# Side-chain swaps in a nanobody against FliT

The target is the flagellar protein FliT from Paraburkholderia phymatum.

Target sequence: MANDALTRAYGLTKELESVALQGDWTRAASLVEACSPLFRQLAPEQSAEALDMIREIHRINASVMQRAHASRDELAARQNEAISKIEAARQYQITGIMSARSR

Starting nanobody, numbered sequentially along the chain: QVQLVESGGGSVQAGGSLRLSCAASGNTFSLFAAGWFRQAPGKEREGVAALLILFGRAYYADSVKGRFTVSLDNAKNTVYLQMNSLKPEDTALYYCAAREEVPPGNPLDPKYYDYWGQGTQVTVSA

Nothing here is measured in a lab: the structures are predicted, and each effect is judged by computation on the modelled interface.

1. L31S, in CDR1, is strongly disfavored by the calculation relative to the starting design. The binder's L31 only grazes target H58, yet with a small, polar serine there the nanobody has no reliable placement. So slight a contact does not explain the loss, though leucine may help shape the loop.

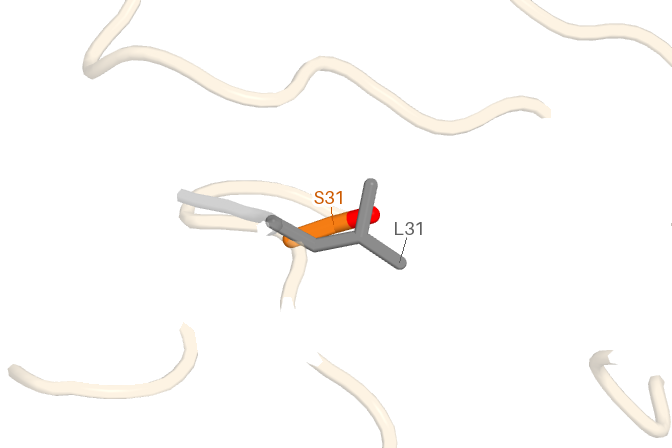
The L31S swap, with the old side chain gray and the new one orange; target residues, blue in close-ups, are too distant to be drawn here. Only one of the repeated predictions is pictured each time, with dashes for its possible hydrogen bonds; only those that persist from model to model count as bonds in the text.

2. F32Y/R99T is expected to give a stronger binder and becomes the incumbent. In CDR1, Y32 rests against target I54 and H58 as F32 does, keeping the aromatic ring and adding a hydroxyl. Position 99 in CDR3 makes no lasting target contact as either arginine or threonine. These contacts do not account for the gain, and neither swap can be credited alone.

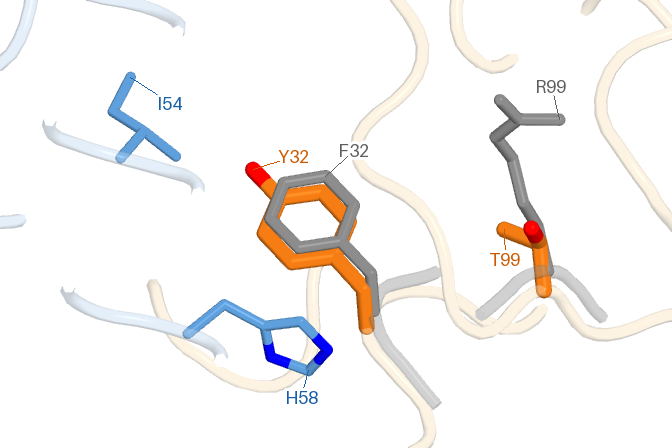
The F32Y/R99T swaps, with target I54 and H58.

3. F55Y/R57D, both in CDR2, is predicted to diminish binding sharply. In the incumbent, F55 lies on a hydrophobic patch of target F39, L42 and I54, while the binder's R57 hydrogen-bonds to the backbone of target L42. The variant cannot be placed with confidence. A hydroxyl may be costly to bury in that patch, and aspartate cannot donate hydrogen bonds as arginine does, but the two effects are not separated.

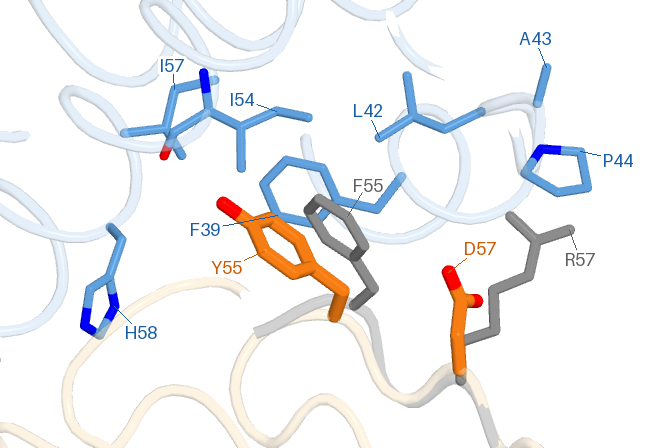
The F55Y/R57D swaps, with target residues including F39, L42 and I54.

4. F29L/Y32L is expected to make a much weaker binder. The incumbent's two CDR1 rings cover successive stretches of a target helix, F29 against M65, Q66 and H69, and Y32 against I54 and H58. With leucine at both positions, no dependable complex emerges. Hydrophobic character alone seems insufficient for at least one of them.

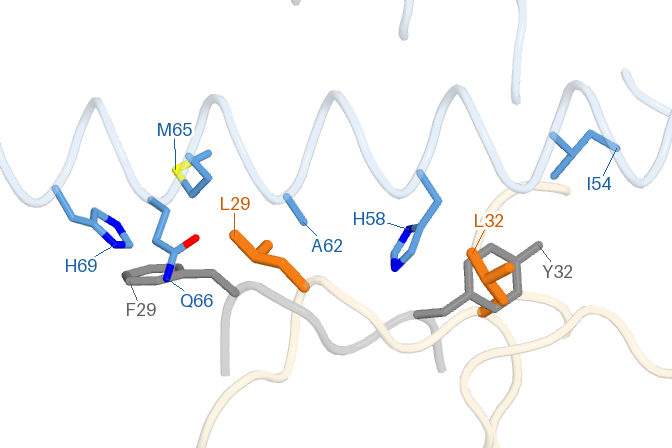
The F29L/Y32L swaps, with target I54, H58, A62, M65, Q66 and H69.

5. The calculation heavily disfavors Y32S. Serine keeps a hydroxyl but removes the ring that meets target I54 and H58, and the binding geometry becomes uncertain. A hydroxyl on so short a side chain probably cannot replace the broad packing surface of tyrosine.

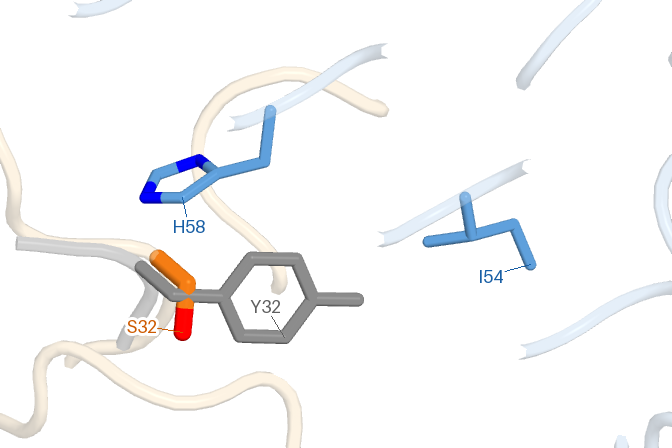
The Y32S swap, with target I54 and H58.

6. Y32R is predicted to diminish binding greatly. Arginine is long enough to reach target I54 and H58, where the incumbent's tyrosine sits, but the model finds no convincing arrangement. A flexible, charged side chain is plausibly a poor substitute for a rigid ring beside an isoleucine.

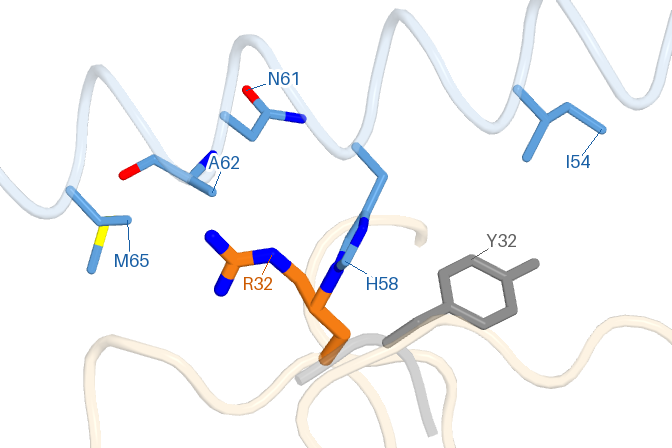
The Y32R swap, with target I54, H58, N61, A62 and M65.

7. With L31P, the nanobody is expected to be a far weaker binder. Leucine's glancing contact with target H58 gives way to an unresolved pose. Proline is nonpolar, but it restricts the backbone and removes an amide hydrogen. Together with the serine result, this suggests that L31 supports the shape of CDR1, which the contacts alone cannot establish.

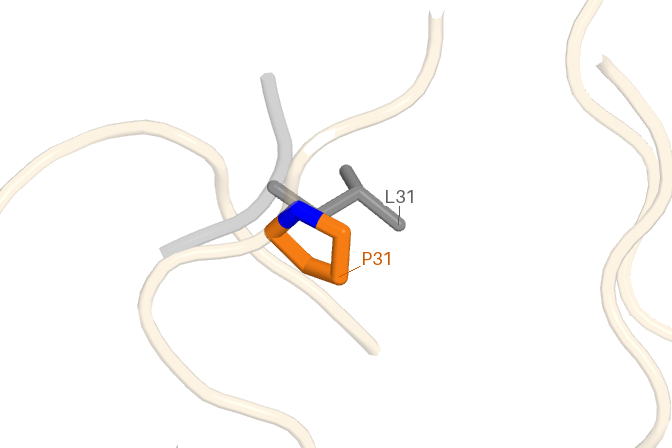
The L31P swap, with no target residue near enough to be drawn.

8. F55L is favored by the calculation and joins F32Y/R99T in the incumbent. Where phenylalanine touches target F39, L42 and I54, leucine keeps only F39. Meanwhile the binder's R57 gains a hydrogen bond to the backbone of target F39, alongside its bond to L42. The smaller hydrophobic side chain may let CDR2 settle so that arginine reaches the target backbone more easily.

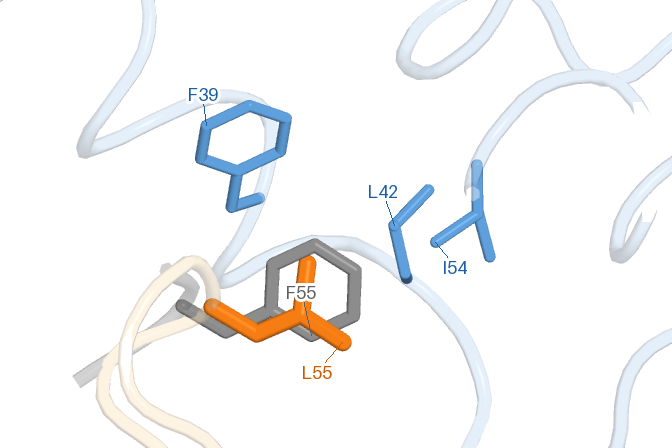
The F55L swap, with target F39, L42 and I54.

9. Y32H is strongly disfavored by the calculation. Histidine retains an aromatic ring, yet the tyrosine's packing against target I54 and H58 is replaced by an uncertain placement. Aromaticity alone appears inadequate, and the site seems to prefer the larger, less polar six-membered ring of tyrosine or phenylalanine.

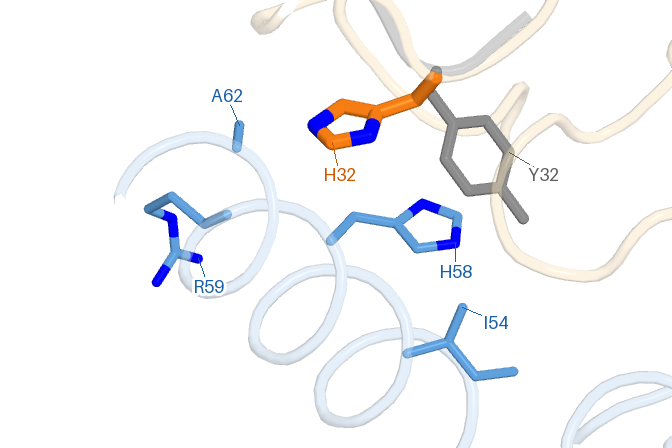
The Y32H swap, with target I54, H58, R59 and A62.

10. F29Y leaves predicted binding about the same, so the incumbent keeps F29. Tyrosine still lies against target M65 and H69 and adds a hydrogen bond to H69, but loses the packing with Q66. The binder's R57 also comes to rest against target L42. These changes may offset one another, and an extra hydrogen bond need not bring a net gain.

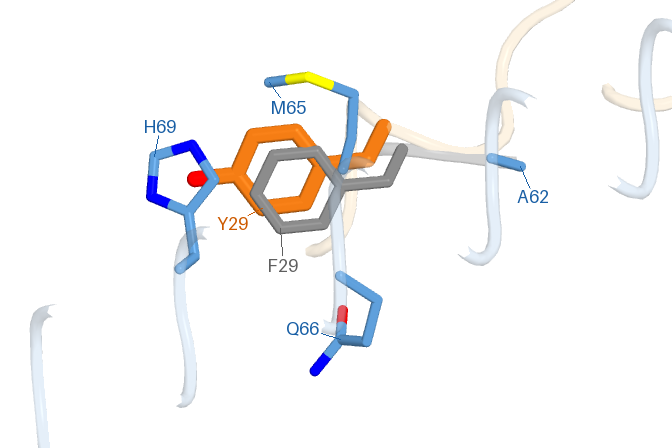
The F29Y swap, with target A62, M65, Q66 and H69.

11. R57Y is expected to yield a much weaker binder. The incumbent's arginine hydrogen-bonds to the backbone of target F39 and L42, where a helix gives way to a loop, whereas the tyrosine variant has no trustworthy pose. A single hydroxyl on a stiff ring probably cannot reproduce the reach and multiple donors of arginine.

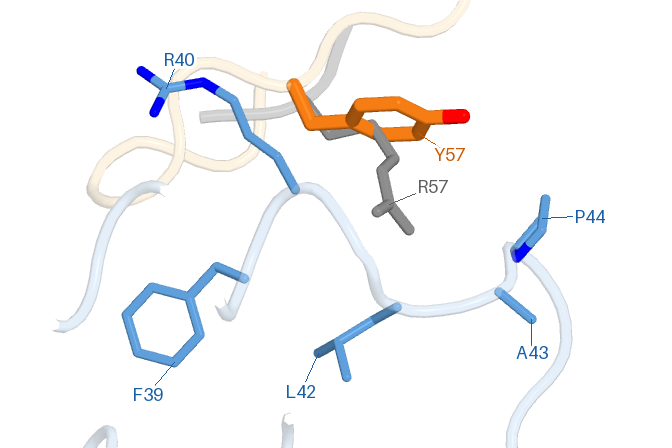
The R57Y swap, with target F39, R40, L42, A43 and P44.

12. R57L is predicted to diminish binding steeply. Leucine's side chain cannot form arginine's hydrogen bonds to target F39 and L42, and the complex is no longer well defined. Although both target residues are hydrophobic, what they offer this binder position seems to be mainly their polar backbone.

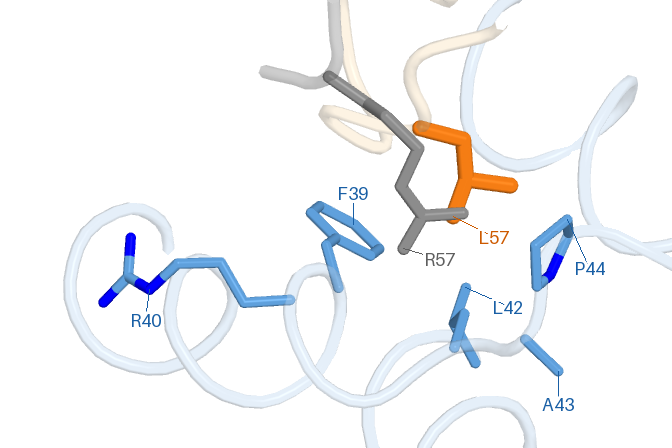
The R57L swap, with target F39, R40, L42, A43 and P44.

13. The calculation is essentially indifferent to F29T, and the incumbent stays. Threonine maintains phenylalanine's contacts with target M65, Q66 and H69 and adds a hydrogen bond to Q66. This partly polar stretch of helix apparently needs no ring. That points toward Y32L as the more damaging swap in variant 4, although neither leucine swap is tested alone.

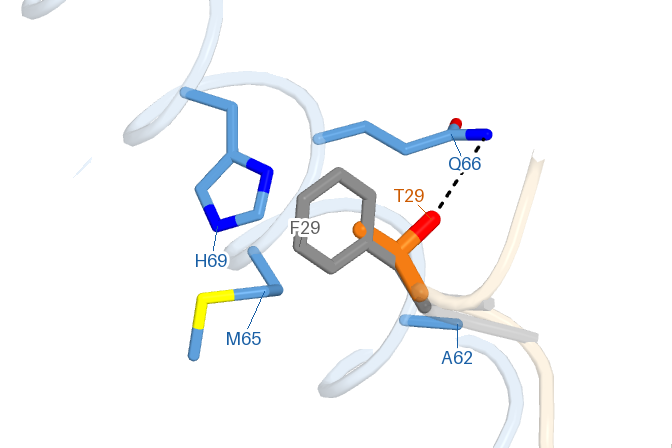
The F29T swap, with target A62, M65, Q66 and H69.

14. Y32A gives what is expected to be a far weaker binder. Only a methyl group remains in place of the ring against target I54 and H58, and the nanobody finds no reliable position. Since alanine adds neither charge nor polarity, loss of the ring is the simplest reading, consistent with the serine and arginine variants.

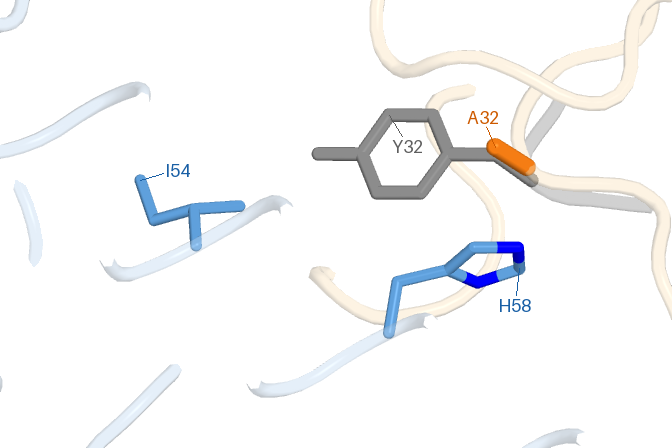
The Y32A swap, with target I54 and H58.

15. P103R, in CDR3, is predicted to boost binding and is carried into the incumbent. Proline makes no persistent target contact, and arginine only brushes target L51. The neighbors change more: binder V102 gains a backbone hydrogen bond to target R55 and packing against H58, while binder P104 now sits on target L51. The benefit may therefore be indirect, with removal of a proline letting the loop fit the helix more closely.

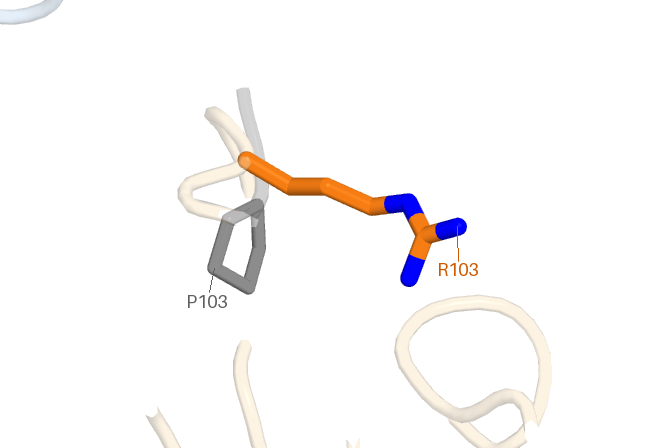
The P103R swap, with no target residue near enough to be drawn.

16. F29I makes no appreciable difference to predicted binding and is not kept. Isoleucine preserves the contacts with target M65, Q66 and H69 and also reaches A62. As with tyrosine and threonine, a new contact brings no clear advantage, which suggests a tolerant position.

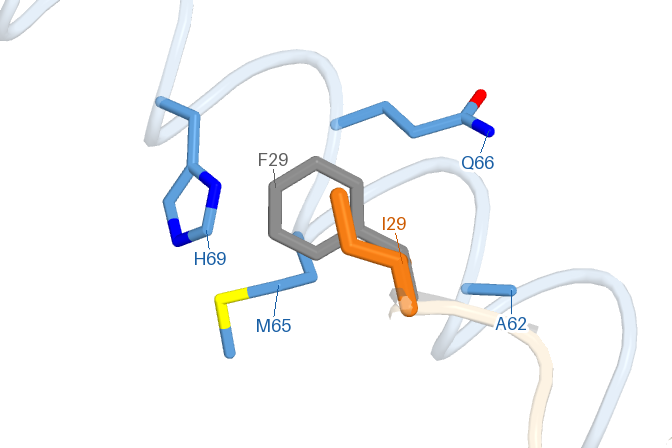
The F29I swap, with target A62, M65, Q66 and H69.

17. R57S/P104L is heavily disfavored by the calculation, and the incumbent stands. Serine loses arginine's hydrogen bonds to the backbone of target F39 and L42 and makes no stable contact of its own. Leucine at binder position 104 meets target L51 as proline does. The other results at position 57 make R57S the likelier cause, but a cost from P104L cannot be excluded.

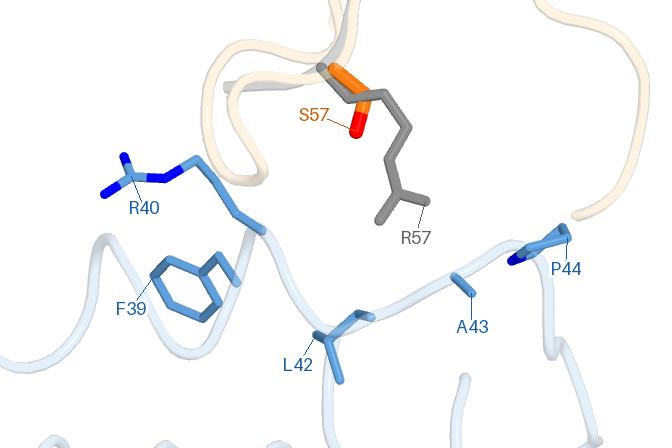
The R57S swap, with target F39, R40, L42, A43 and P44.

The best design overall is variant 15, which carries F32Y/F55L/R99T/P103R. It has a confidently modelled interface and is expected to be a much stronger binder than the starting nanobody.

Final sequence: QVQLVESGGGSVQAGGSLRLSCAASGNTFSLYAAGWFRQAPGKEREGVAALLILLGRAYYADSVKGRFTVSLDNAKNTVYLQMNSLKPEDTALYYCAATEEVRPGNPLDPKYYDYWGQGTQVTVSA

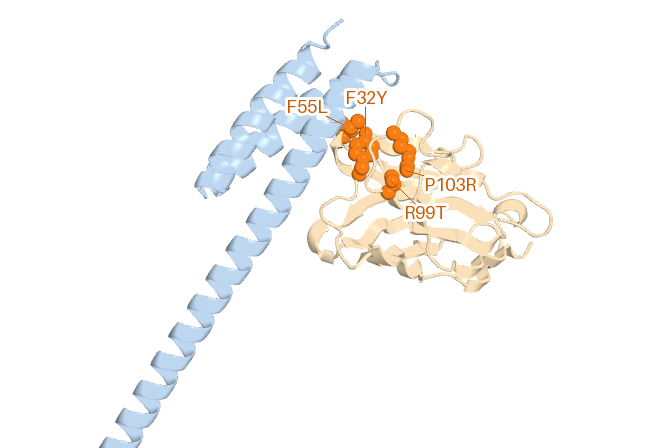
The whole final complex, with the target pale blue, the binder pale orange and the side chains that differ from the start as orange spheres.

The predictions favor a binder that covers the FliT helix from L51 to H69 and also holds the region around F39 and L42. Target H58 is the center, hydrogen-bonded through backbone contacts from binder S30 and E100 and surrounded by binder Y32, L54 and V102. Binder L54 also bridges target F39, I57 and N61. Of these binder positions, only 32 has been varied.

The clearest predicted preferences are for tyrosine or phenylalanine at binder position 32, against target I54 and H58, and for arginine at binder position 57, bonding to the target backbone. Leucine is favored over phenylalanine at binder position 55, beside target F39. In CDR3, arginine is favored over proline at 103, apparently by helping V102 and P104 engage the helix, while T99 is supported only in combination with Y32. Position 29 accepts phenylalanine, tyrosine, threonine or isoleucine about equally.

The predictions argue against small residues, arginine or histidine at binder position 32, against giving up R57, and against serine or proline in place of L31, however little that leucine touches the target.